Binder design against a BlaI/MecI/CopY family transcriptional regulator from Verrucomicrobiae

Target sequence: MAGKPASSLTDNEWFLMNIVWELKRCAARDACKLAEERHGWAASTTKTYLSRLVEKGRLKATRIGNSFLYEPKSSLGASLREAADQLLEKMPGAFGGPLLAYMIGKTPLGADDVAALRKVLEEAEDDPDDGGGRP

Starting minibinder sequence: DKKIRKKLKRLIKIIIKLLKAMYEIEGNRDLFRLIQLLKQLEKDDDEDYEDMYKFLKKFLKRFIKKLQ

Predicted structure:
């Protein structure tokens, strides 16, 4: 029976991607050090995840001497945009006003946060200027 | 510059707060992943702050619209 397509990263694979994005480019030992500090992973576990991320096309491994240098094939920004779009796509089209009111009441937003949120929602779209503010 | 970076970080914090509130109502893997990516973005020095700020503004508007 045909398996489901290999689609998303597991949570642990996401944790390792975050380490590589933070380091930008790293040898395995660098990723292993942070992964051990943050997640308690053995070096062999981290190296397995690095291999899987290369196989999944999320990391590029480049040979430097007798070692490999790992770097993300996709940027943090690109991955964030993808995740945001997927969340919005899966959300129902209409929750209704009660959910927004409930979330605002539950969210620890101070007066400054509310003012900033309103300002953002009232600002011009994505184009700051197309009428001739160029010069 | 410093002003766009401050605006971005404030926007990130607001979005994280809203997503965490939604996560407590109905947590799912997509919310968890987006929250973790946003936390990583707060630490990042390499992204184009202006382009990301514009994107997150659009995301926030769309997210709020979905809740209405």
């Amino acid at each position: 029976m045909a398996g489901k397509p290999a689609s998303s990263l597991t949570d642990n694979e996401w944790f390792l991607m975050n380490i590589v994005w933070e380091l930008k480019r790293c040898a395995a030992r660098d990723a292993c050090k942070l992964a051990e500090e943050r997640h308690g992973w053995a070096a062999s576990t981290t190296k397995t995840y690095l291999s899987r991320l290369v196989e999944k096309g999320r990391l590029k491994a480049t040979r430097i001497g007798n070692s490999f240098l790992y770097e993300p094939k996709s940027s943090l920004g690109a991955s964030l945009r993808e995740a945001a779009d997927q969340l919005l796509e899966k959300m129902p089209g209409a929750f209704g006003g009660p959910l927004l009111a409930y979330m605002i009441g539950k969210t620890p937003l101070g007066a400054d946060d509310v003012a900033a949120l309103r300002k953002v929602l009232e600002e011009a779209e994505d184009d700051p200027d197309d009428g001739g503010g160029r010069p | 510059d410093k002003k766009i970076r401050k605006k971005l970080k404030r926007l990130i914090k607001i979005i994280i707060k809203l997503l965490k509130a939604m996560y407590e109502i109905e947590g799912n893997r997509d919310l968890f992943r987006l929250i973790q990516l946003l936390k990583q973005l707060e630490k990042d020095d390499d992204e184009d702050y202006e382009d990301m700020y514009k994107f997150l503004k659009k995301f926030l508007k769309r997210f709020i619209k979905k809740l209405q």

All structures and binding effects here are computed, and only experiments could confirm them.

1. What follows from changing binder Asp51 to His, Met52 to Ser and Lys54 to Arg, all in helix 3? Prediction: affinity is essentially unchanged, and the starting design remains the parent for the next step. Ser52 gives up methionine's packing on target Gly77, His51 only grazes target Arg81 as aspartate did, and position 54 still has no lasting contact. These side chains seem to contribute little here.

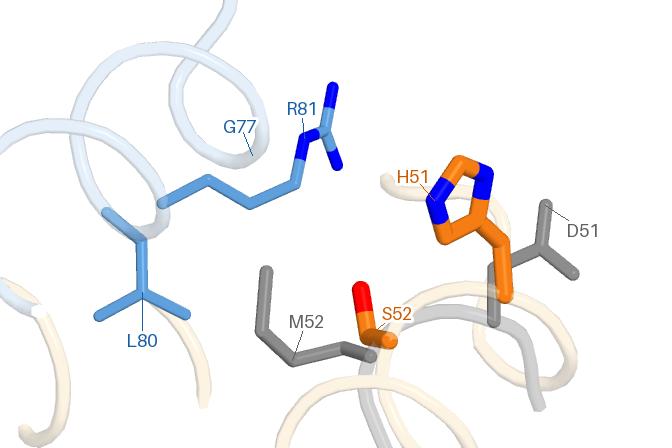
Met52 to Ser and Asp51 to His near target Gly77, Leu80 and Arg81, with old side chains gray, new ones orange and target residues blue. Throughout, dashed lines are the polar contacts of just the one model drawn; the text goes by what most predictions agree on, which may be fewer bonds.

2. How does the binder fare with Phe32 to Val and Arg33 to Tyr in helix 2, plus Phe59 to Leu in helix 3? Prediction: the modelled interaction is about as strong, so the parent stays. Val32 no longer reaches target Phe15, and Leu59 loses target Leu87. Tyr33 keeps target Trp14 but trades a backbone hydrogen bond with target Leu9 for packing on Ala83. Gains and losses may cancel.

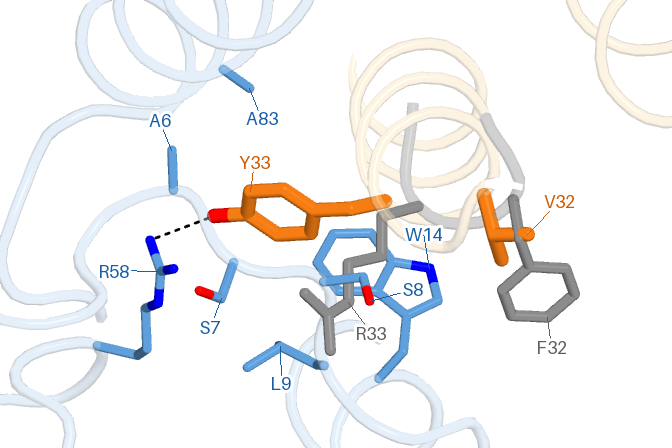
Arg33 to Tyr and Phe32 to Val, with target Leu9, Trp14 and Ala83.

3. What does Leu37 to Gly do in binder helix 2? Prediction: it stabilizes the complex, and this design becomes the parent. Leucine packed against target Trp14, Trp21, Ser79 and Leu80, whereas glycine only skims that surface. Elsewhere, binder Asp51 gains a salt bridge to target Arg81. Lost packing cannot explain the benefit, but removing the side chain may let the helix settle more comfortably.

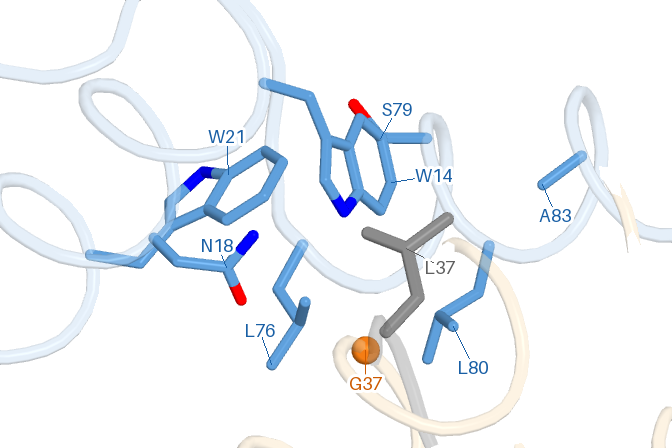
Leu37 to Gly, with target Trp14, Trp21, Ser79 and Leu80.

4. What is the effect of Phe63 to Arg in binder helix 3? Prediction: the complex is strongly destabilized, and the parent is kept. Phenylalanine lay against target Leu87, Met91 and Met103. Arginine instead touches target Leu88 and Phe95 and hydrogen-bonds to the backbone of Pro92 and Phe95. Those bonds apparently cannot repay the cost of exchanging a ring for a charge in this hydrophobic patch.

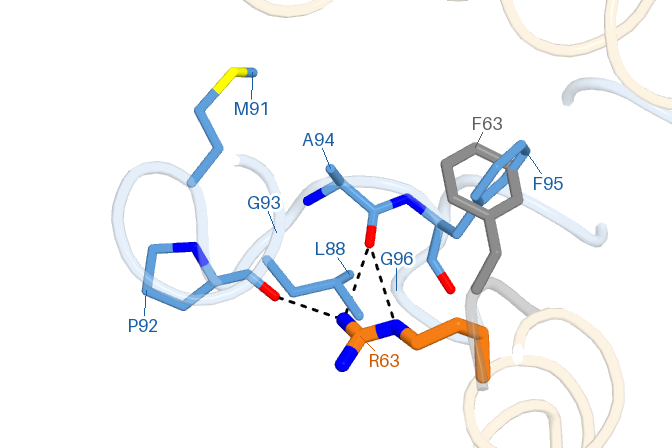
Phe63 to Arg, with target Leu88, Met91, Pro92 and Phe95.

5. What happens with Lys17 to Ala in binder helix 1, plus Leu31 to Ile and Gln40 to Glu in helix 2? Prediction: affinity holds about level, and the parent stays. Ala17 packs on target Thr107 and Leu109 but loses the salt bridge to Asp113 and the backbone hydrogen bond to Pro108. Ile31 keeps target Leu87. Glu40 hydrogen-bonds to the backbone of target Glu22 while approaching its negative charge, effects that may offset each other.

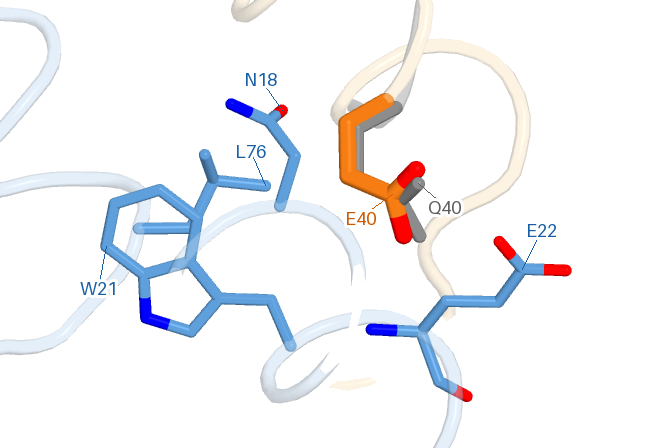
Gln40 to Glu, with target Asn18, Trp21, Glu22 and Leu76.

6. How does Leu67 to Met, at the end of binder helix 3, affect the interface? Prediction: the modelled interface is much the same, and the replacement is not kept. Methionine loses target Met91 but still meets Phe95, Leu99, Leu100 and Met103. This patch seems to accept either hydrophobic side chain.

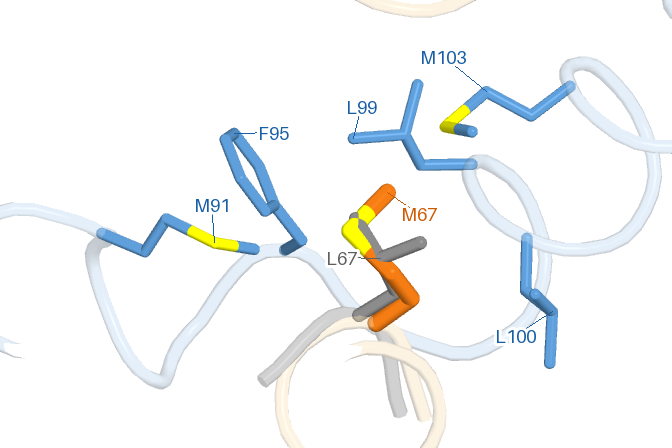
Leu67 to Met, with target Met91, Phe95, Leu99, Leu100 and Met103.

7. What comes of Leu41 to Ile in binder helix 2? Prediction: the modelled interaction gets weaker, so leucine stays. Both isomers pack on target Leu76 and Leu80, so their own contacts do not explain the result. Isoleucine branches closer to the backbone and may disturb the nearby loop, where binder Asp44 leaves target Leu76 and takes over Asp46's salt bridge to target Lys24.

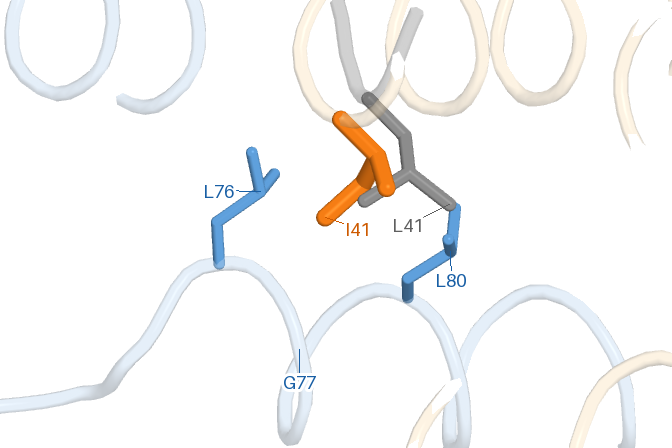
Leu41 to Ile, with target Leu76, Gly77 and Leu80.

8. How do Asp30 to Tyr, Leu34 to Met and Gln36 to Ile act together in binder helix 2? Prediction: affinity increases, and all three enter the parent. Tyr30 gives up a salt bridge to target Lys90 but keeps packing on Gln86, Leu87 and Lys90. Met34 extends leucine's contact with target Ala84 to Leu80, Ala83 and Leu87. Ile36 rests on target Asn18, which glutamine only brushed. Broader nonpolar packing is a plausible cause, though no single replacement can be credited.

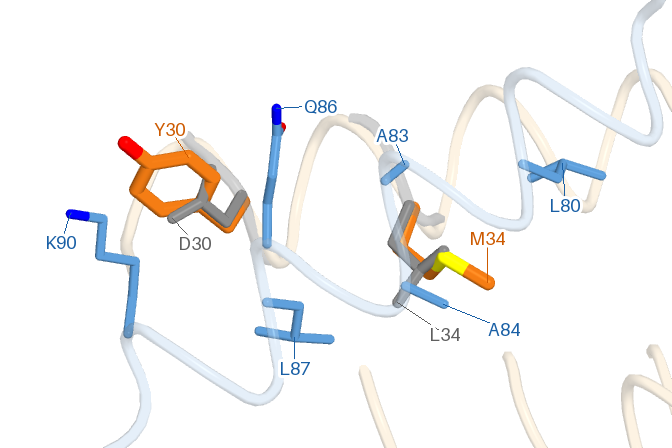
Leu34 to Met and Asp30 to Tyr, with target Leu80, Ala83, Ala84, Leu87 and Lys90.

9. What results from Tyr30 to Thr, Gly37 to Pro and Gln40 to Lys in binder helix 2? Prediction: the modelled interface deteriorates sharply, and the parent stands. Thr30 loses tyrosine's packing on target Gln86, Leu87 and Lys90. Pro37 presses on target Leu76 and Leu80, but proline tends to distort a helix. Lys40 brings a positive charge close to target Lys24. Any of these could contribute.

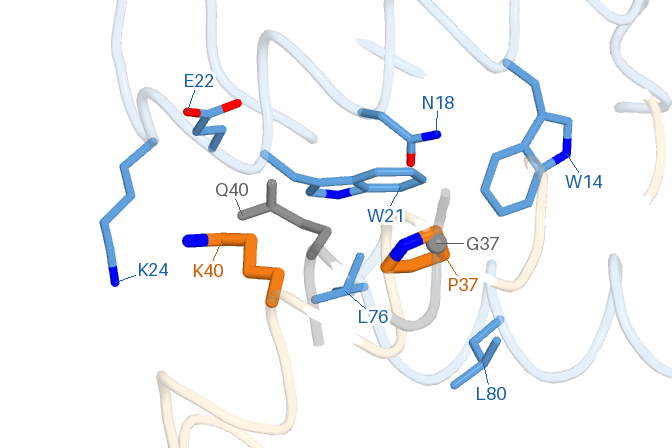
Gln40 to Lys and Gly37 to Pro, with target Trp21, Lys24, Leu76 and Leu80.

10. How does the binder respond to Glu24 to Asp in helix 1, Gln40 to His in helix 2 and Glu47 to Asp in the following loop? Prediction: the combination hurts and is dropped. The shorter Asp24 loses a salt bridge to target Lys106, and Asp47 loses hydrogen bonds to the target backbone at Leu76 and Gly77. His40 adds packing on target Trp21. Reduced reach may matter, but the effects cannot be separated.

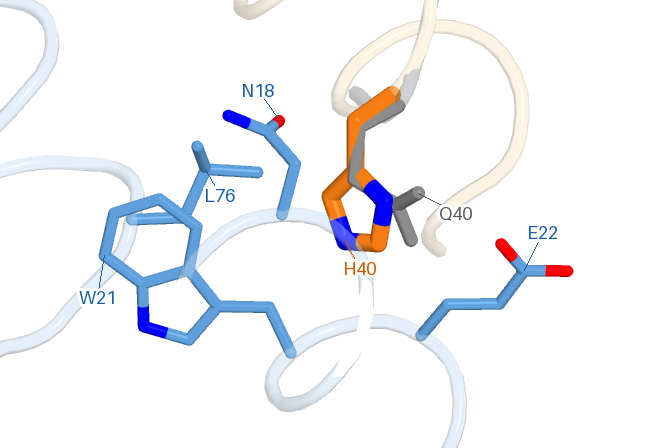
Gln40 to His, with target Asn18, Trp21, Glu22 and Leu76.

11. What do Leu31 to Ile and Gly37 to Ile in binder helix 2 do alongside Glu47 to Val in the loop? Prediction: affinity decreases, leaving the parent in place. Ile31 loosens from target Leu87, and Val47 loses glutamate's backbone hydrogen bonds. Ile37 packs on target Trp14, Trp21 and Leu80, while binder Arg33 loses hydrogen bonds to target Leu9 and Trp14. Together with step 3, this suggests that bulk at position 37 interferes with the helix's fit.

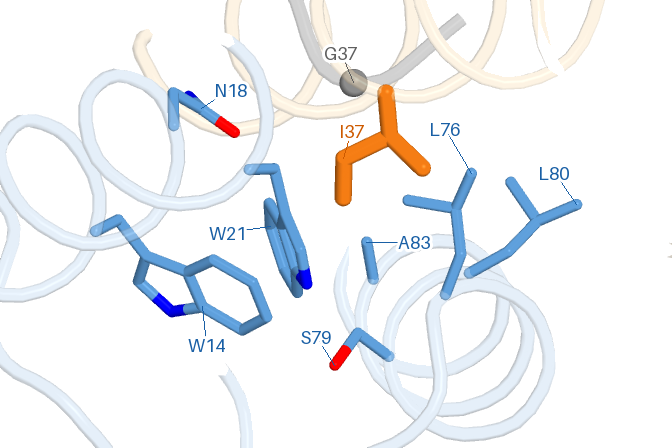
Gly37 to Ile, with target Trp14, Trp21, Leu76 and Leu80.

12. What is the outcome of Met22 to Trp, Leu41 to Asp and Lys57 to Ile, in binder helices 1, 2 and 3 respectively? Prediction: the complex is greatly destabilized, and the parent stays. No reliable binding arrangement emerges, so the new contacts are unknown. In the parent, Met22 meets target Met103, Leu41 meets target Leu76 and Leu80, and Lys57 pairs with target Glu123. Crowding by tryptophan, a charge among leucines and a lost salt bridge are all possible causes.

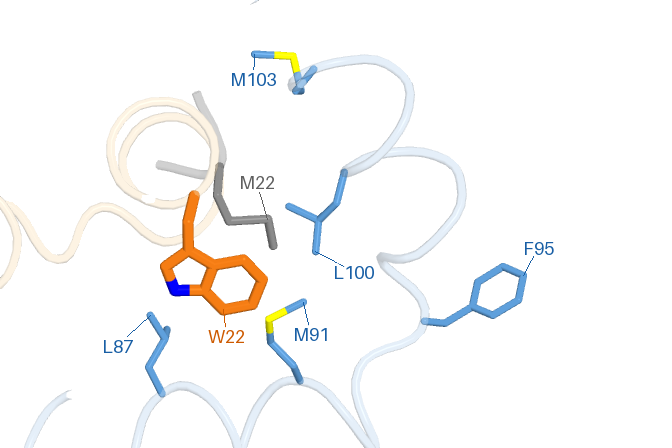
Met22 to Trp, with target Leu87, Met91, Phe95, Leu100 and Met103.

13. What does Glu47 to Ile do alone, in the loop between binder helices 2 and 3? Prediction: the modelled interaction hardly changes, and glutamate is retained. Isoleucine makes no lasting target contact, giving up the backbone hydrogen bonds to target Leu76 and Gly77. Those bonds thus seem dispensable, which points toward the other replacements in steps 10 and 11.

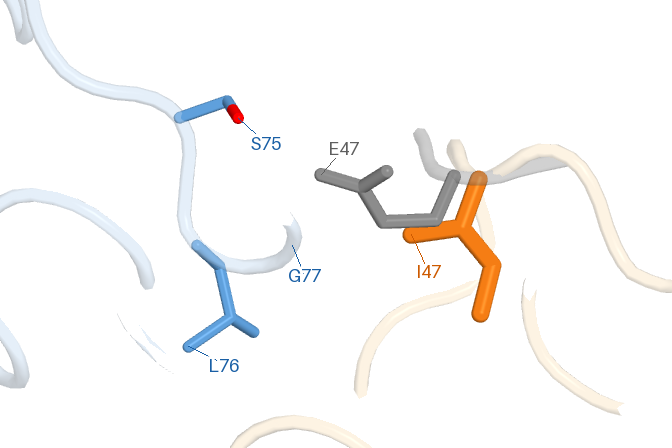
Glu47 to Ile, with target Ser75, Leu76 and Gly77.

14. What follows from Leu18 to Ala in binder helix 1, with Phe55 to Ile and Leu67 to Asn in helix 3? Prediction: the modelled interface deteriorates, and none is kept. Ala18 touches target Met103 instead of Thr107. Ile55 keeps target Arg81 but loses Leu80 and Ala84. Polar Asn67 leaves target Met91, Leu99, Leu100 and Met103 for Gly93. The combined loss of hydrophobic packing is the likely cause.

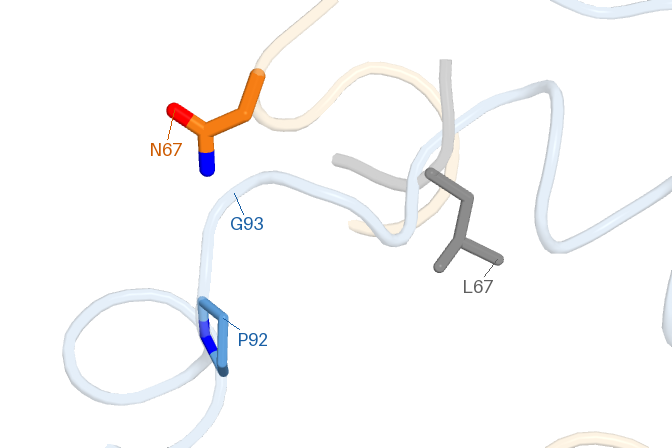
Leu67 to Asn, with target Pro92 and Gly93 and the old binder laid onto the new pose.

15. How do Lys17 to Asn and Ala21 to Thr in binder helix 1 work with Glu26 to Met in the next loop? Prediction: the modelled interaction gets stronger, making this the parent. Asn17 gives up lysine's bonds to target Pro108 and Asp113. Where alanine made only glancing contact, Thr21 packs on target Met103 and Lys106 and hydrogen-bonds to Thr107. Met26 lies against target Phe95, a better chemical match than glutamate. These gains may jointly outweigh the loss.

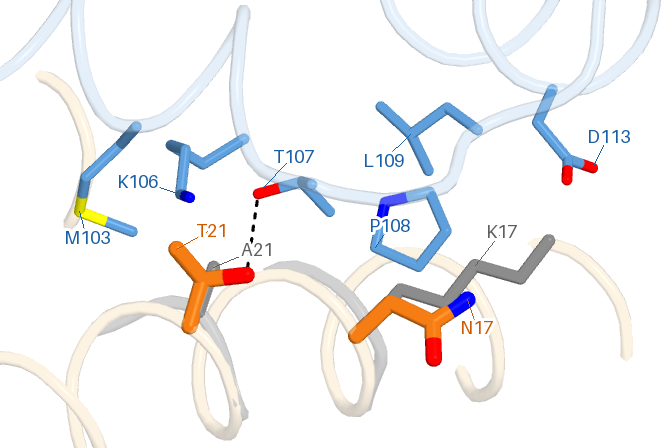
Lys17 to Asn and Ala21 to Thr, with target Met103, Lys106, Thr107, Pro108 and Asp113.

16. What happens with Tyr30 to Pro, Phe32 to Glu and Ile36 to Leu in binder helix 2? Prediction: affinity decreases, so the parent is retained. Pro30 loses target Gln86, and charged Glu32 scarcely reaches target Phe15. Leu36 preserves packing on target Phe15 and Asn18. Removing the aromatic rings may be responsible, though step 2 tolerated valine at position 32 in a different combination.

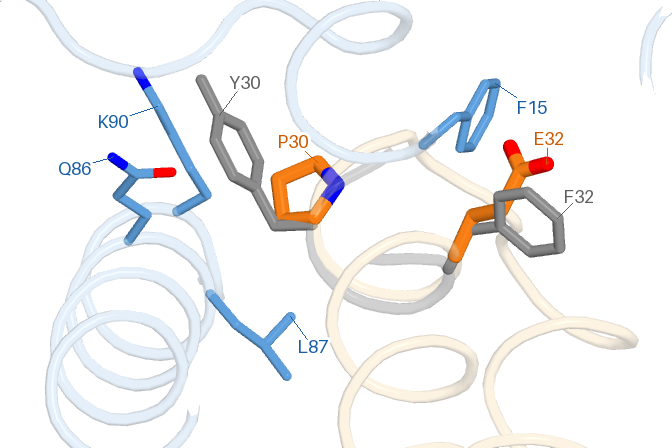
Tyr30 to Pro and Phe32 to Glu, with target Phe15, Gln86, Leu87 and Lys90.

17. What is the effect of Met22 to Ala in binder helix 1? Prediction: affinity stays about the same, and methionine is kept. Alanine still touches target Met103 but loses Phe95, while binder Leu67 regains target Met91. Neighboring side chains may cover this patch well enough without a long residue here.

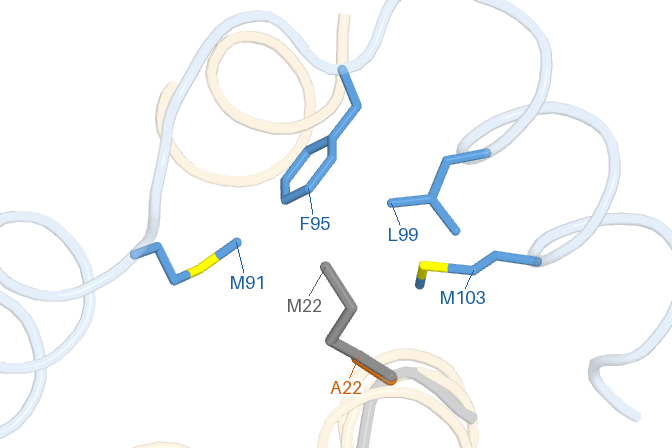
Met22 to Ala, with target Met91, Phe95, Leu99 and Met103.

The best design overall comes from step 15 and also carries the replacements from steps 3 and 8. Its predicted affinity is far higher than the starting design's, and its interface is modelled with confidence.

Final sequence: DKKIRKKLKRLIKIIINLLKTMYEIMGNRYLFRMIIGLKQLEKDDDEDYEDMYKFLKKFLKRFIKKLQ

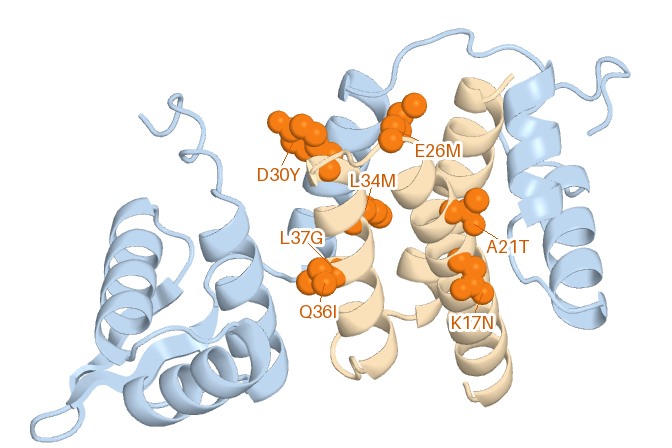
The final complex, with the target pale blue, the binder pale orange and side chains that differ from the start as orange spheres.

The predictions favor hydrophobic coverage of two target regions. Around target Met91, Phe95, Leu100 and Met103, they favor binder Phe63, with leucine or methionine at 67. Along target Leu76, Leu80, Ala84 and Leu87, they favor Leu41 and glycine at 37, with Phe55 and Phe59 adding packing. Binder Tyr30, Met34 and Ile36 are favored as a group, as are Asn17, Thr21 and Met26. Salt bridges, such as binder Arg33 with target Asp11 and binder Arg62 with target Asp85, accompany this packing, while binder positions 22 and 47 appear more forgiving.

The clearest replacements to avoid are arginine at binder position 63, isoleucine at 41 and a return to leucine at 37. More tentatively, the combined steps argue against proline in helix 2 and polar or charged side chains at 41 and 67.